Minibinder mutants against a WXG domain-containing protein

The target was a WXG domain-containing protein from Actinomycetes.

Target sequence: MSGDPSFDQAAEVLSRIRRTTGDLGAVLAELESAVEPEVAGWPAAARARYREAKREWATALDRMPECLDRAAQAFREISSEDPKRGR

Starting binder sequence: NPPSSPEEGAALAVAALLRVADKYVKYSREILDIIEKYGSEEAKEGARYFKKILKKLEELLKMKQ

The predicted pose of the binder on its target:
């Protein structure tokens, strides 16, 4: 461990982001189930905007774990080069 | 271009994370806005719950500055 409090804080923040993103995914799945029966009754323009926003949202959600993993790995590499403490 | 140092690698990784997270928040809000306009009371209540959790993510993203 580098002994640098900012490294420990960064690792904890990334872990909280990962957990909160997971919670959001679960909540959105439930929200989609509640909304799905209603979408056919929405104005066509609203339905189209909803579908497009959902597609873009899903793409971003799918990329979050990889981005979180890469950021966590990058911070581990900084701590191994920190001259203040070994490892 | 590959990073030239661990610090540059972390900066690039954080920038990529923030870019994806900004899109995630943006489109979450668009979805929720539409549901609040056209959804049933049940769907609107779900959207409010989603906003509470989304706010936690937004706060966490600010802590990464």

All structures and effects on binding described here came from computation, not measurement.

The first mutant, K64L near the end of binder helix 2, was predicted to be helpful. The lysine had touched only target V13, whereas leucine also reached L14 and I17, and its backbone hydrogen-bonded to that of target M1. This nonpolar patch probably suited leucine better than a charged side chain. K64L became the incumbent.

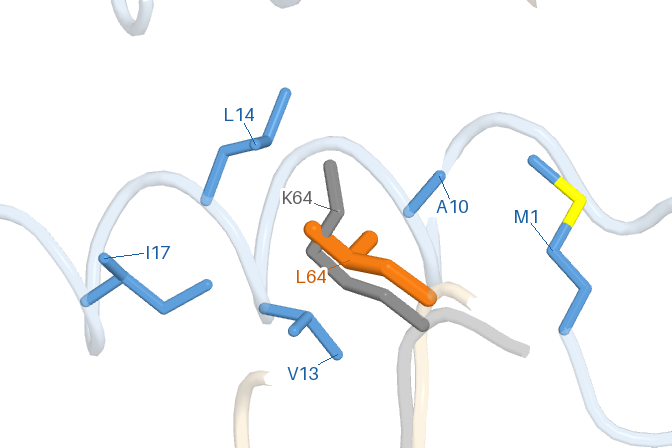
Binder mutation K64L, with the old side chain in gray, the new one in orange, and target M1, A10, V13, L14 and I17 in blue. These views use one predicted model apiece and draw its polar contacts as dashes; the discussion ignores those that don't recur across predictions.

With A10I/Y24R added in helix 1, computed binding went down, so the pair was dropped. Isoleucine kept the alanine's contact with target F75 and added F7, A74 and I78. Arginine hydrogen-bonded to the target T21 backbone and stayed against W57, but lost the tyrosine's contacts with L24 and L61. A charge among these nonpolar residues may have been costly, although neither mutation was tested alone.

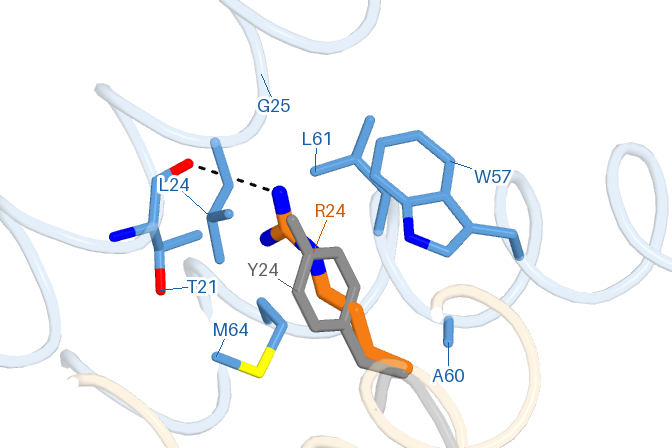
Binder mutation Y24R among target T21, L24, W57 and L61.

I34W, in helix 1, was predicted to be harmless. Isoleucine already lay against target W42, R49 and Y50, and the larger ring added only A46. The extra bulk brought no evident benefit, and the incumbent stayed.

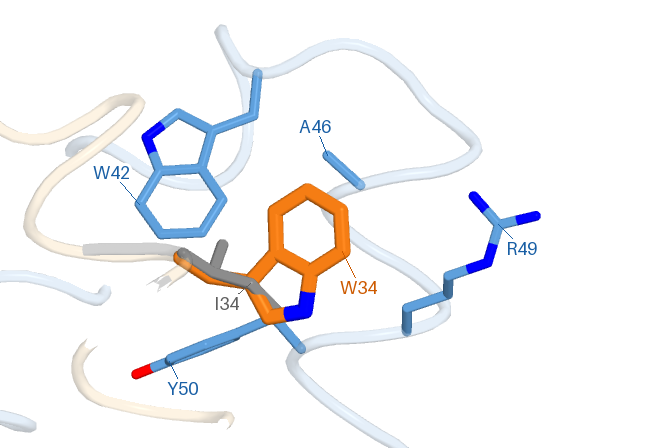
Binder mutation I34W with target W42, A46, R49 and Y50.

P6Y, at the start of helix 1, left computed binding about level and was not kept. Tyrosine exchanged the proline's contact with target I78 for E77 and E81, while binder L64 picked up target A10. The gains and the loss may have offset each other.

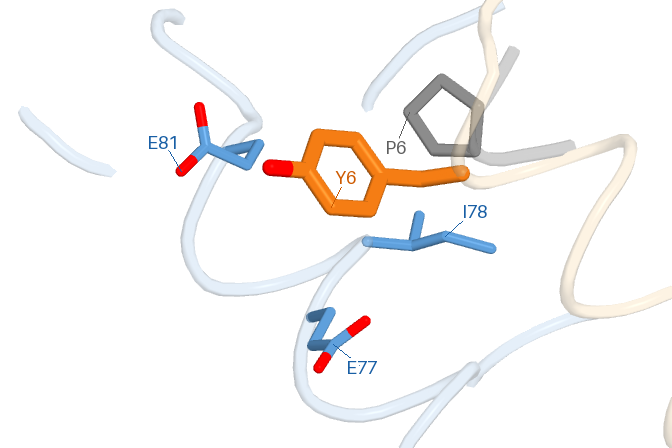
Binder mutation P6Y beside target E77, I78 and E81.

The helix 1 pair E30Q/I34V was computed to be neutral. Binder position 30 only grazed the target near A53, whether charged or not. Valine preserved the isoleucine's contacts with target W42, R49 and Y50 and added A46, so a smaller nonpolar residue seemed sufficient. K64L remained the incumbent.

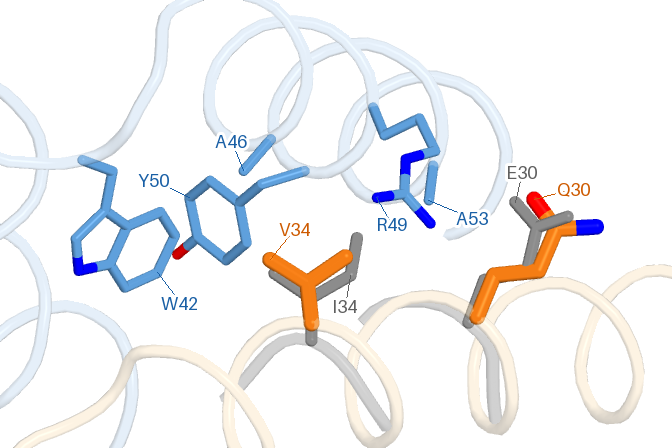
Binder mutations E30Q/I34V with target W42, A46, R49, Y50 and A53.

For F50G/L57Y, both in helix 2, computed binding went up. Glycine gave up most of the phenylalanine's packing against target L24, V27 and L28. Tyrosine kept the leucine's contact with target I17, traded L24 for T20 and T21, and hydrogen-bonded to T21. Binder Y24 also gained hydrogen bonds to the target backbone at T21 and G25 and a contact with A60, while binder L60 and L64 lost target V13 and L14, respectively. The new hydrogen bonds may have outweighed the lost packing, or removing the phenylalanine may have let the helices settle differently, but the two mutations were not separated. F50G/L57Y/K64L became the incumbent.

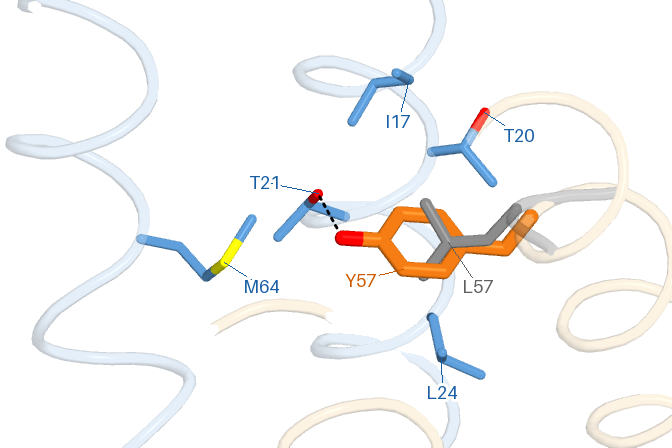
Binder mutation L57Y with target I17, T20, T21 and L24.

Y27F/L60F, with one mutation in each helix, made little difference to computed binding and was set aside. Binder F27 met target A53, E56 and W57 just as the tyrosine had, suggesting that the hydroxyl was dispensable. Binder F60 kept the leucine's contacts with target R16 and I17 and extended to T20.

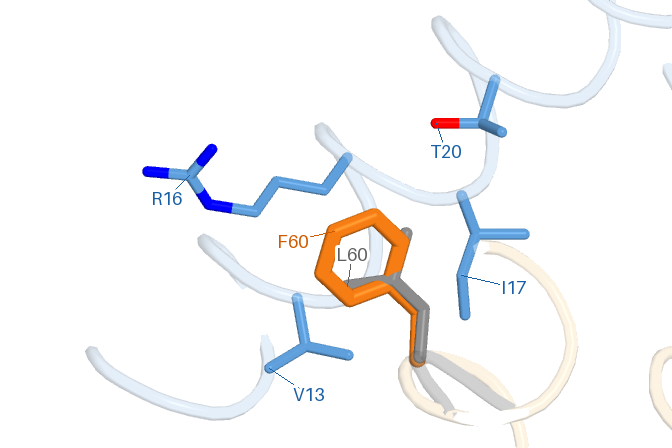
Binder mutation L60F near target V13, R16, I17 and T20.

At the end of helix 1, Y38I was predicted to be harmless. Isoleucine still touched target W42, but lost the tyrosine's backbone hydrogen bond to that residue and its contacts with P43 and A46. The contacts did not explain why these losses cost so little. The incumbent was retained.

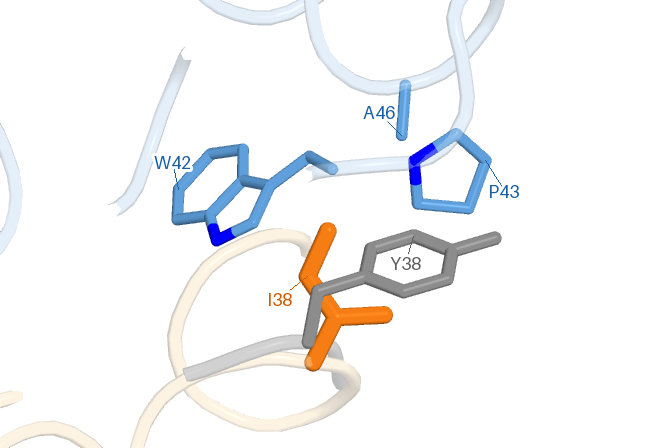
Binder mutation Y38I beside target W42, P43 and A46.

Computed binding held roughly steady with V20E/Y38V in helix 1, and neither mutation was carried forward. Glutamate lost target A60 but stayed against R63, M64 and C67, where the nearby arginine may have made its charge tolerable. Binder V38 kept the tyrosine's packing partners without the backbone hydrogen bond. Elsewhere, binder L54 and L60 gained target L24 and T20, respectively, and binder E30 lost target A53.

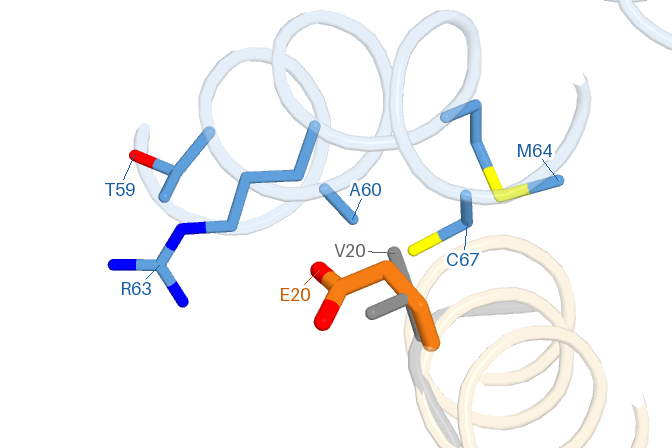
Binder mutation V20E with target A60, R63, M64 and C67.

Y27R/G46L was computed to be neutral, leaving the incumbent in place. In helix 1, arginine lost the tyrosine's contact with target A53 but kept E56 and W57, plausible neighbors for a long, positive side chain. In helix 2, leucine rested on target V27, E30 and L31, a surface the glycine had scarcely reached. Binder K23 also gained target A60.

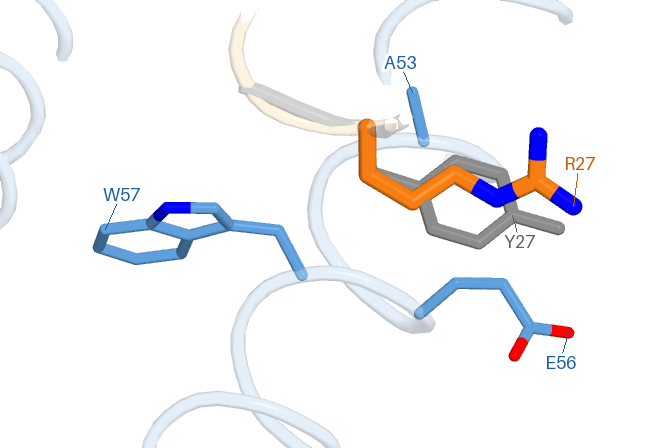
Binder mutation Y27R beside target A53, E56 and W57.

The helix 1 mutant K23R/Y38F was predicted to be neither helpful nor harmful and was not kept. The lysine had only brushed target A60, while arginine formed a salt bridge with E56. Such bridges often yield little when water competes for the charges, which may have applied here. Phenylalanine reproduced the tyrosine's contacts, including the backbone hydrogen bond to target W42.

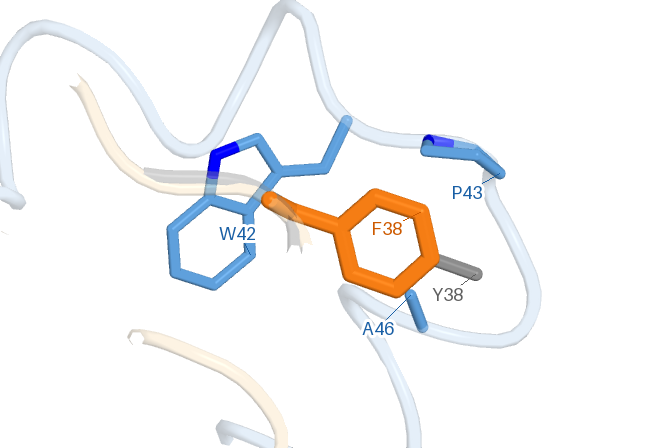
Binder mutation Y38F with target W42, P43 and A46.

Y24K, in the middle of helix 1, was computed to be unfavorable. The incumbent's tyrosine sat among target T21, L24, W57, A60 and L61 and hydrogen-bonded to the backbone of T21 and G25. Lysine retained only a packing contact with T21. A flexible, charged chain apparently could not replace a ring that both filled this largely nonpolar site and positioned a hydroxyl, so binder Y24 stayed.

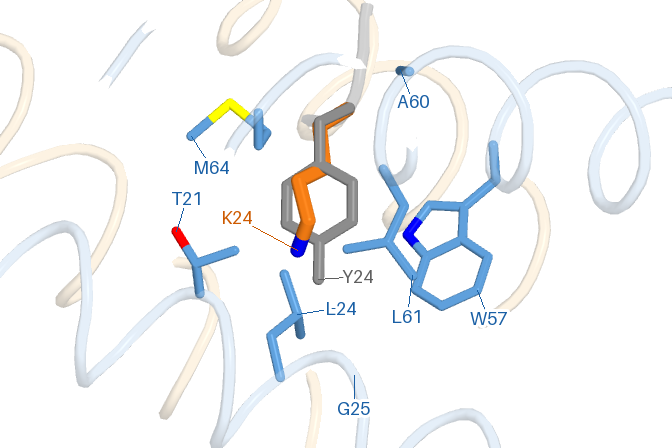
Binder mutation Y24K among target T21, L24, G25, W57, A60 and L61.

Y24R/Y49V, spanning both helices, was predicted to be harmful and was discarded. Arginine kept a hydrogen bond to the target T21 backbone and touched W57 and M64, but lost the bond to G25 and the rest of the tyrosine's packing. At binder position 49, the shorter valine lost target V27 and found no lasting partner. The Y24K result pointed to the loss of binder Y24 as a likely cause, though Y49V may have contributed.

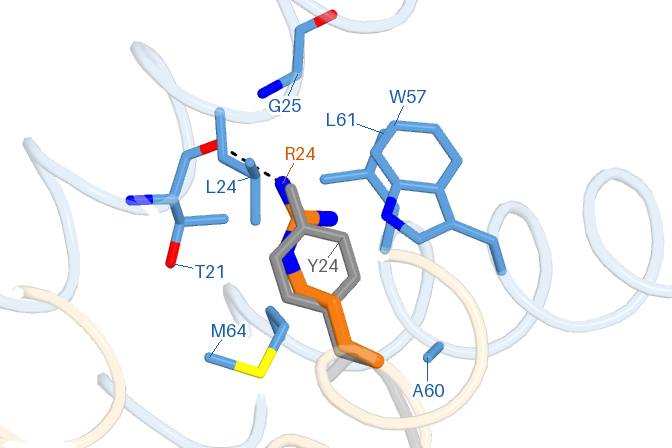
Binder mutation Y24R with target T21, G25, W57 and M64.

With A13T/I31Y in helix 1, computed binding was essentially unchanged, and the incumbent stood. Threonine met target R70 and A74 in place of A71. Tyrosine kept the isoleucine's contacts with target L28, Y50, K54 and W57, lost A53, and hydrogen-bonded to the backbone of L28 and E32. Meanwhile, binder S28 lost its hydrogen bond to target W57 and binder V20 lost target R63, possibly cancelling any gain.

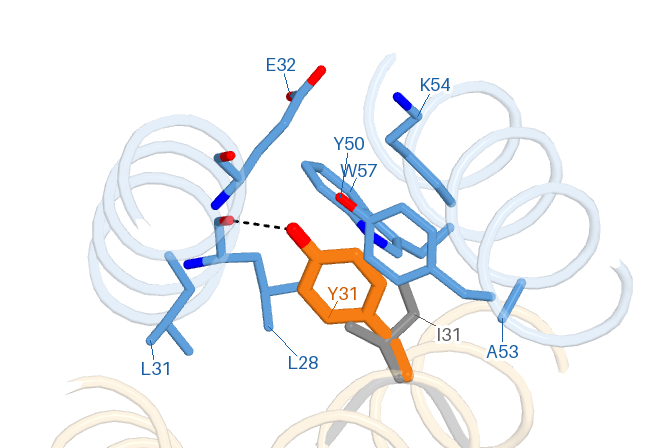
Binder mutation I31Y among target L28, E32, Y50, A53, K54 and W57.

P6I/L60I was computed to be neutral and was not adopted. Early in helix 1, isoleucine added target E77 and E81 to the proline's contact with I78, but those acidic neighbors probably offered a nonpolar side chain little. In helix 2, isoleucine lay against target R16 and I17 as leucine had.

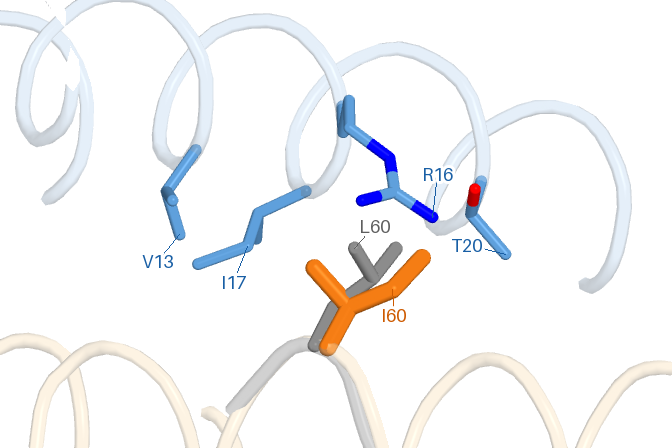
Binder mutation L60I near target V13, R16, I17 and T20.

L64V, near the end of helix 2, was predicted to be harmless. Valine kept target I17 but lost the leucine's contacts with V13 and F75. Together with K64L, this suggested that nonpolar character mattered more here than reach. The incumbent kept its leucine.

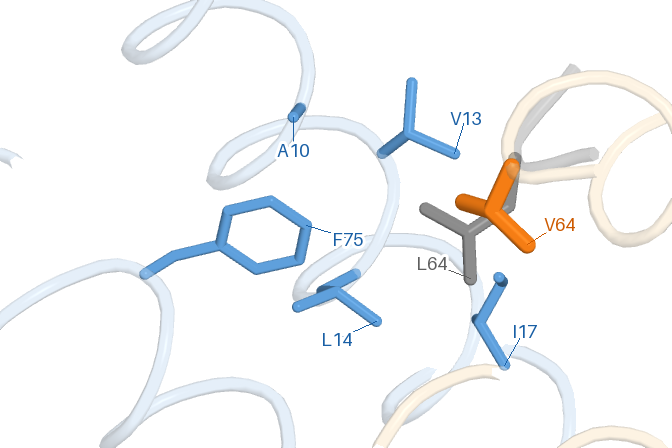
Binder mutation L64V with target V13, L14, I17 and F75.

The best design overall was F50G/L57Y/K64L. Its computed binding was far better than that of the starting binder, and its interface was predicted with confidence.

Final binder sequence: NPPSSPEEGAALAVAALLRVADKYVKYSREILDIIEKYGSEEAKEGARYGKKILKKYEELLKMLQ

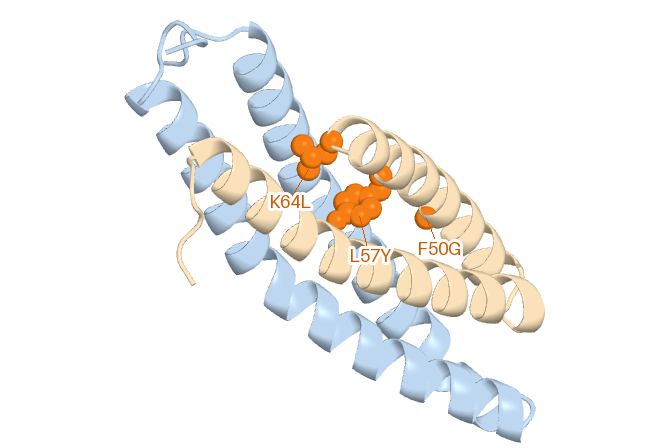
The whole final complex, with the target in pale blue, the binder in pale orange and the side chains that differ from the start as orange spheres.

Against this target, the predictions favored a largely nonpolar binder face with well-placed hydrogen bonds. The clearest requirement was binder Y24, with its ring against target L24, W57 and L61 and its hydrogen bonds to the backbone at T21 and G25. They also favored binder Y57 beside target T21, tested only together with G50, and a nonpolar residue such as leucine or valine at binder position 64, facing target I17. Binder L17 and I35 supplied further nonpolar packing, and binder S28 and S40 hydrogen-bonded to target W57 and E38, respectively, but these positions were never varied.

The predictions tolerated aliphatic or aromatic side chains at binder positions 6, 31, 34, 38 and 60, where extra bulk or contacts brought no clear gain. In paired mutations they also accepted a charge at binder position 20 or 27, each next to an opposite charge on the target. The change to avoid was replacing binder Y24 with lysine or arginine, since computed binding went down in every mutant that did so.